Designing a nanobody against the effector binding domain of a bacterial transcription activator

The target is the effector binding domain of a bacterial transcription activator from Microbacteriaceae.

Target sequence: MRQISYRRVEPVTVYAARIDAPGPGPDNVGPAIATVMPAFNEALIDAGRPLLEPGIFWYEPHDDSPELTVHVSFRAEDPPVPGDGYEVVTLPAVDTMAVLVHAGDMTGIGDSWGRLMEGVAADGYRIVGPCREVYLEAGDPEPGPDWVTELQAPVERG

Starting nanobody, numbered sequentially along the chain: QVQLVESGGGLVRPGGSLRLSCAASGSTSNIKIMGWYRQAPGKQRELVARIIDNGRTNYADSVKGRFTISRDNAKNAVYLQMNSLKPEDTAVYYCNAAPRWNPGLEYWGQGTQVTVSS

Every structure and outcome below comes from computation rather than measurement.

Trial 1. The binder's replacements are N to P at position 30 in CDR1 and G to H at position 104 in CDR3. N30 grazes target I127, and G104 brushes target G25, P26, V29 and L68. In this variant, the predicted hold on the target is about unchanged, so the starting design remains the incumbent. P30 stays peripheral, while H104 packs against target Y59, W113 and E133 and hydrogen-bonds to E133. Losses elsewhere, including the backbone hydrogen bond from binder W101 to target C131, may cancel the gain.

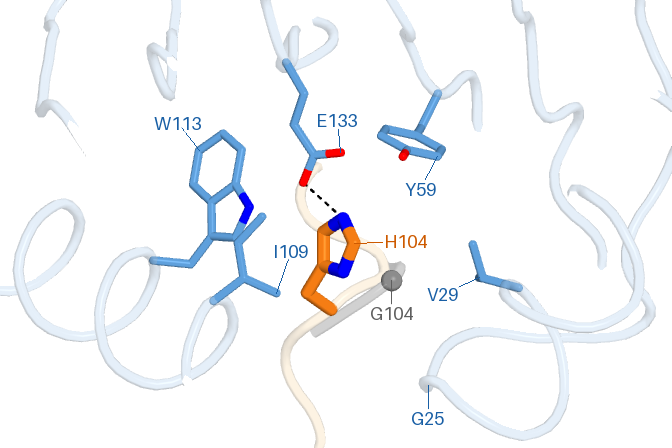
G to H at binder position 104 near target Y59, W113 and E133, with the old side chain gray, the new one orange and target residues blue. Here and below, any dashes link polar atoms that lie close in one sampled model; the text counts only contacts that most of the models share.

Trial 2. In CDR3, P goes to R at position 103 and G to Y at position 104. P103 packs against target Y59 and L68 and makes a backbone hydrogen bond with target G25, while G104 makes only glancing contact. The bottom line is much poorer predicted binding, and the incumbent stays. No reliable pose emerges. Two large side chains may overcrowd this site, or the loop may miss proline's rigidity.

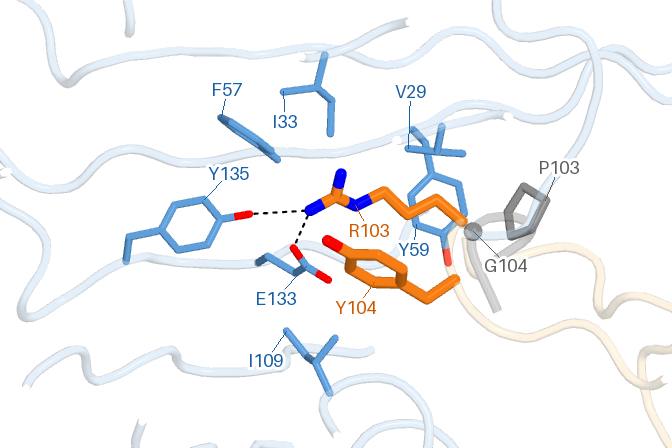
P to R at binder position 103 and G to Y at 104, near target V29, Y59 and E133.

Trial 3. The replacements are I to M at position 52 in CDR2 and N to K at position 102 in CDR3. I52 lies against target D64, S65 and P66, and N102 against target W113, M117 and C131. Computed binding is far weaker, and neither replacement is kept. The model cannot place the binder with confidence. Lysine's charge may suit those largely nonpolar neighbours poorly, though methionine could also contribute.

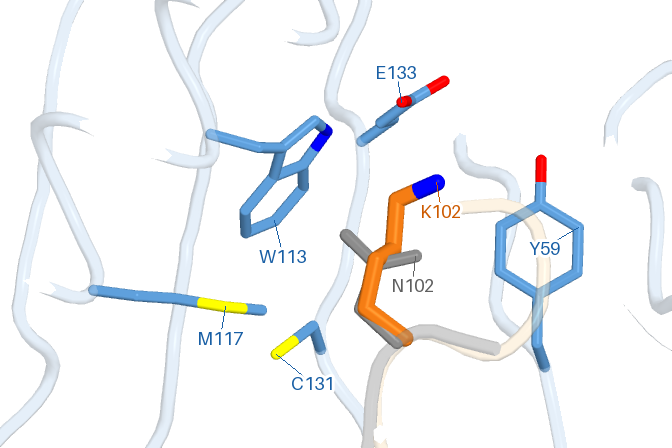
N to K at binder position 102, near target W113, M117 and C131.

Trial 4. R goes to K at position 50 in CDR2, and L to G at position 105 in CDR3. R50 hydrogen-bonds to the backbone of target P22 and packs against target P66, while L105 rests on the target helix at G110, W113 and M117. The incumbent is predicted to remain the better binder. The variant's pose is uncertain, but lysine lacks arginine's reach and glycine removes a hydrophobic side chain, so either could be costly.

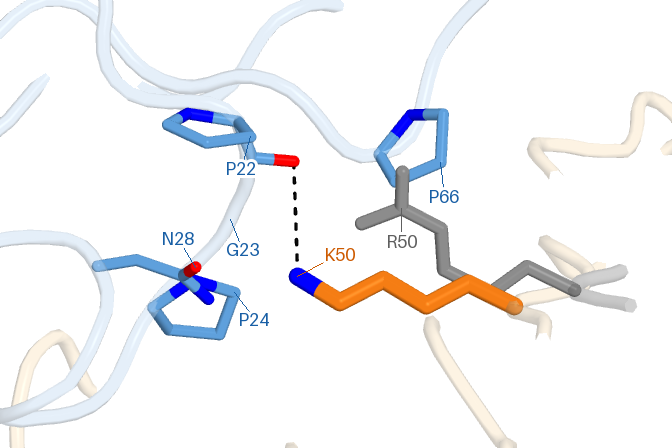
R to K at binder position 50, near target P22, P24 and P66.

Trial 5. The replacements are S to H at position 27 in CDR1 and E to N at position 106 in CDR3. S27 only skims target E118, whereas E106 packs against target G25 and P26. With this pair, the modelled association seems to deteriorate sharply, and the incumbent stands. No trustworthy pose results. The shorter, neutral residue at 106 is the likelier cause, since that position has more contact to lose.

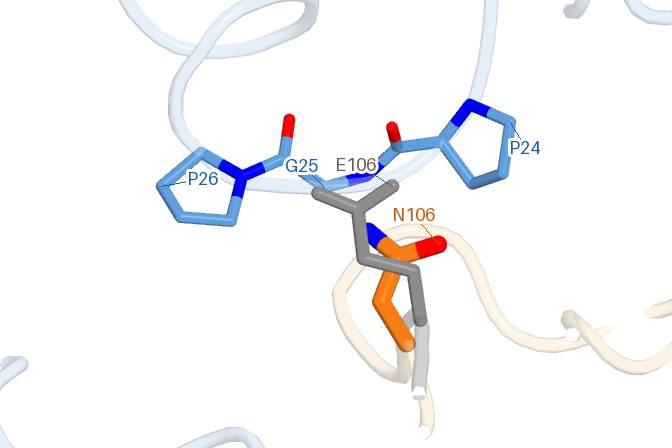
E to N at binder position 106, near target P24, G25 and P26.

Trial 6. R to K at position 50 now accompanies L to D at position 105. The original binder residues touch target P22 and P66, and the target helix around W113, respectively. Swapping these in is expected to leave a weaker binder, so both are dropped. The pose is again unresolved. Aspartate would put a charge against a nonpolar surface, but the lysine shared with trial 4 could explain both results.

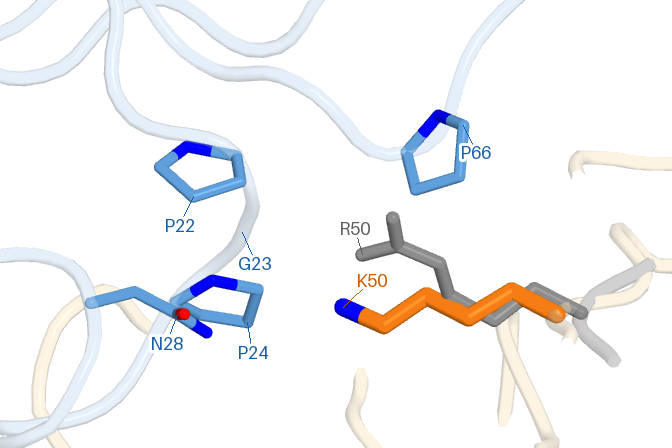
R to K at binder position 50, near target P22, G23 and P66.

Trial 7. I goes to T at position 52, and N to P at position 102. I52 contacts the target loop from D64 to P66, and N102 contacts target W113, M117 and C131. In this variant, the predicted hold is far weaker, and the incumbent is retained. There is no dependable pose to inspect. Proline may distort CDR3 beside binder W101, which pairs with the target backbone, although threonine's share is unknown.

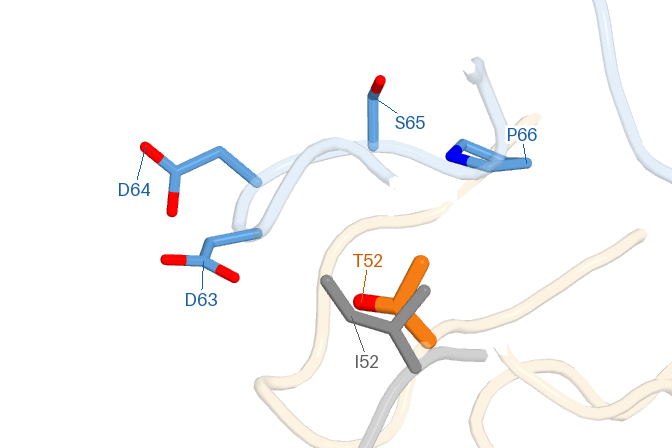
I to T at binder position 52, near target D64, S65 and P66.

Trial 8. The replacements are I to V at position 33 in CDR1 and P to A at position 103. I33 packs against target P24 and P66, and P103 against target Y59 and L68. The bottom line is essentially unaffected predicted binding, so neither is adopted. V33 keeps only P66, while A103 preserves both the packing and the backbone hydrogen bond with target G25. This suggests that a small side chain suffices at 103, even without a ring.

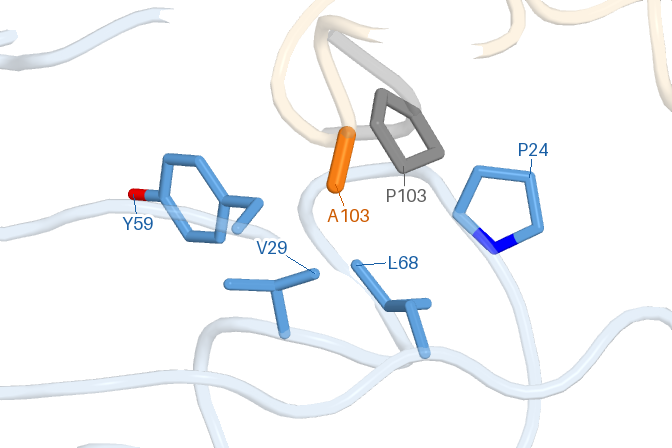
P to A at binder position 103, near target Y59 and L68.

Trial 9. I to V at position 33 is paired with R to G at position 56 in CDR2. I33 touches target P24 and P66, and R56 forms a salt bridge with target D64. Computed binding is tighter, and this variant becomes the incumbent. V33 retains both prolines, and G56 makes no lasting contact. The contacts do not explain the gain, though glycine may ease the CDR2 turn. The salt bridge appears dispensable.

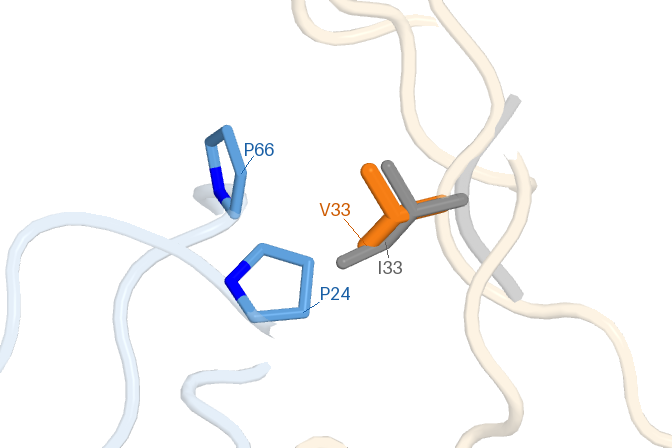
I to V at binder position 33, near target P24 and P66.

Trial 10. In CDR3, A goes to I at position 98 and E to W at position 106. A98 packs against target P24, and E106 against the adjoining G25 and P26. The incumbent is predicted to remain by far the better binder. The variant finds no convincing pose. Both replacements add bulk against the same target loop, which may have no room for it.

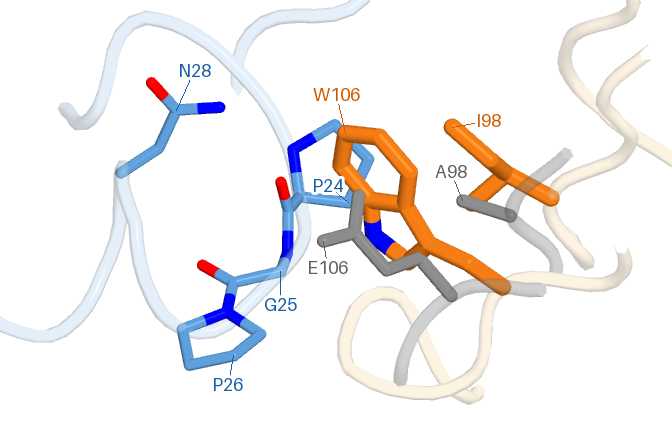
A to I at binder position 98 and E to W at 106, near target P24, G25 and P26.

Trial 11. The replacements are K to Y at position 32 in CDR1 and N to L at position 102. K32 packs against target P61 and hydrogen-bonds to the backbone of target H62, while N102 touches target W113 and C131. With these, the modelled association seems to deteriorate, and the incumbent stays. Y32 keeps the hydrogen bond but loses P61. L102 reaches target W113, M117 and I127 but leaves C131, and binder W101 loses its backbone bond to C131. Asparagine may help hold the loop in register, which would fit all three replacements tried at 102.

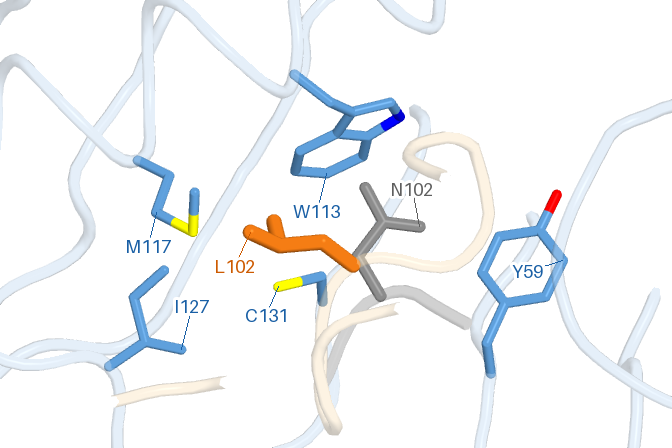
N to L at binder position 102, near target W113, M117, I127 and C131.

Trial 12. G goes to F at position 104, and L to H at position 105. G104 brushes target G25, P26 and V29, and L105 packs against target G110 and W113. Swapping these in is expected to leave an about equally good binder, so the incumbent continues. F104 packs against target V29, Y59, W113 and E133, and H105 shifts to target G114 and M117. As in trial 1, a ring at 104 comes with loss of the bond between binder W101 and target C131, perhaps offsetting the extra packing.

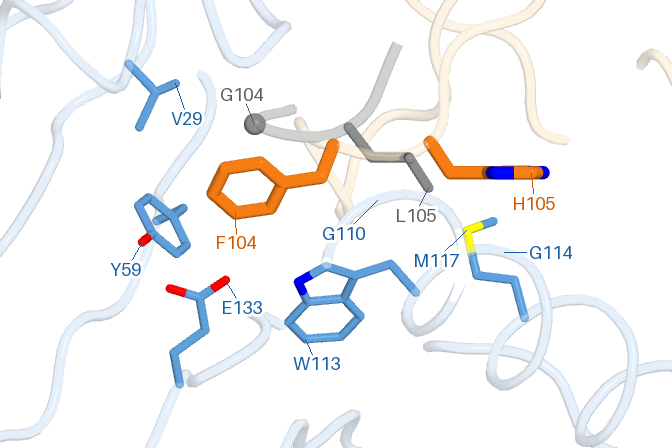
G to F at binder position 104 and L to H at 105, near target Y59, W113 and M117.

Trial 13. The replacements are N to L at position 30 and R to Y at position 50. N30 grazes target I127, while R50 hydrogen-bonds to the backbone of target P22 and touches target P66. In this variant, the predicted hold is weaker, and both are discarded. L30 gains target M117 and E118, and Y50 packs against target G23, P24 and P66 but gives up the hydrogen bond. Binder K32 also loses target P61 and H62, so the new packing may come at the price of a shifted fit.

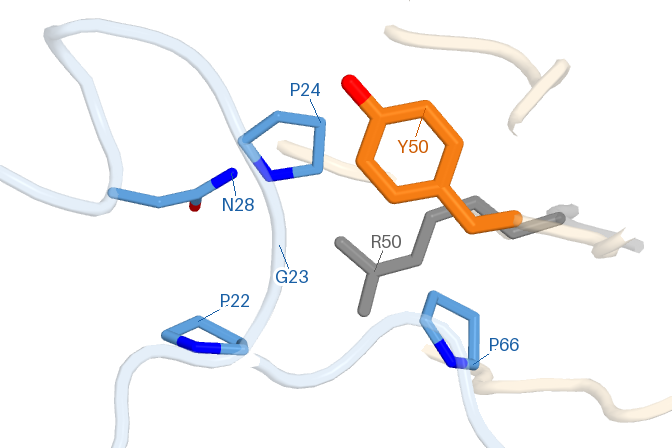
R to Y at binder position 50, near target G23, P24 and P66.

Trial 14. N goes to P at position 54 in CDR2, and E to V at position 106. N54 hydrogen-bonds to target D64 and the backbone of target D63, while E106 lies against target G25 and P26. The bottom line is much poorer predicted binding, leaving the incumbent in place. No credible pose is found. Proline cannot donate hydrogen bonds, but every variant lacking E106 fares badly in prediction, so either replacement may be responsible.

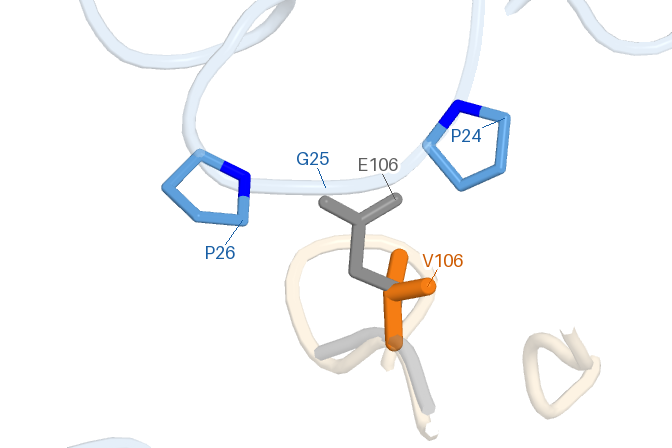
E to V at binder position 106, near target P24, G25 and P26.

Trial 15. The replacements are I to S at position 52 and G to I at position 104. I52 packs against target D64, S65 and P66, and G104 lightly touches target G25, P26 and V29. Computed binding is far tighter, and the variant becomes the incumbent. S52 keeps S65 and P66, while I104 packs against target V29 and Y59. Unlike histidine and phenylalanine, isoleucine arrives without loss of the bond between binder W101 and target C131. It plausibly fills a hydrophobic space without displacing the loop, though serine may share the credit.

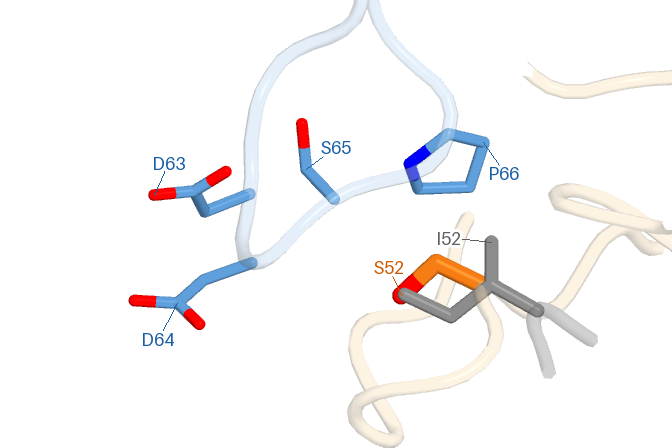
I to S at binder position 52, near target D64, S65 and P66.

Trial 16. S goes to F at position 29 in CDR1, and N to D at position 58 in CDR2. S29 has no persistent target contact, and N58 hydrogen-bonds to the backbone of target P22. The incumbent is predicted to be outperformed, and both replacements are kept. F29 packs against target M117, while D58 only brushes target P22 and P66. Binder L105 also gains contact with target W113. Added hydrophobic packing on that helix is a likely reason, although the replacements are not tested separately.

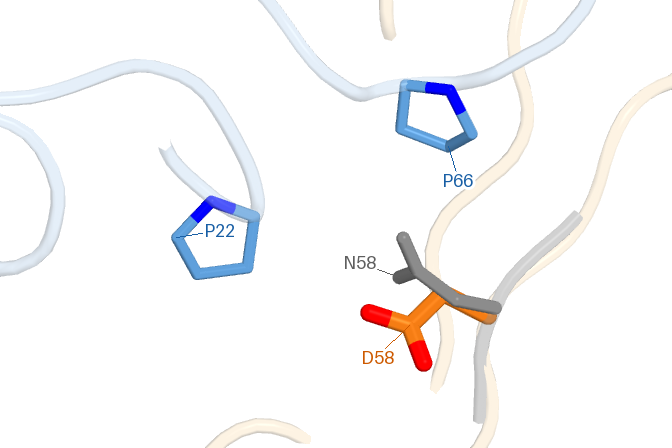
N to D at binder position 58, near target P22 and P66.

The best design overall carries F29, V33, S52, G56, D58 and I104. It has a confidently modelled interface and is predicted to bind far better than the starting nanobody.

Final sequence: QVQLVESGGGLVRPGGSLRLSCAASGSTFNIKVMGWYRQAPGKQRELVARISDNGGTDYADSVKGRFTISRDNAKNAVYLQMNSLKPEDTAVYYCNAAPRWNPILEYWGQGTQVTVSS

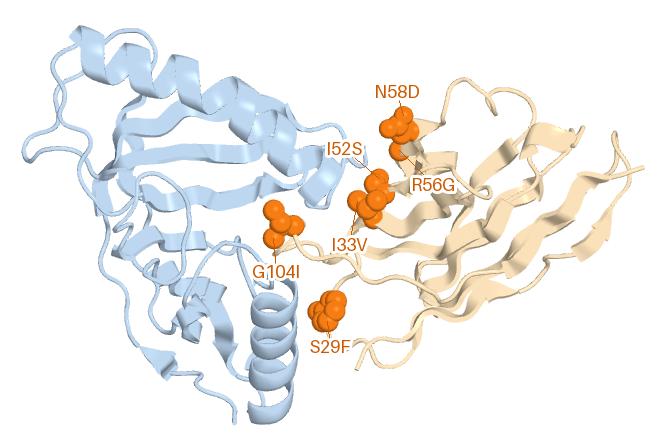
The final complex, with the target pale blue, the binder pale orange and side chains that differ from the start as orange spheres.

The predictions favor an interface centred on CDR3. Binder W101 lies along target I127 to P130 and pairs with the backbone of C131, with N102 alongside. Position 103 suits a small residue, proline or alanine, against target Y59 and L68, and 104 suits a branched hydrophobic residue against target V29. Binder F29 and L105 supply nonpolar cover for target M117 and W113.

Around this core, the predictions favor compact side chains at binder positions 33, 52 and 98, facing target P24, S65 and P66. They also favor keeping binder K32, R50 and N54, which hydrogen-bond to the backbone of target loops, and E106 beside target G25. They disfavor replacing N102 or E106, arginine with tyrosine at 103 and 104, and glycine or aspartate at 105, although each of these lessons rests on paired replacements. Added packing appears most useful when it leaves the backbone pairing with target C131 intact.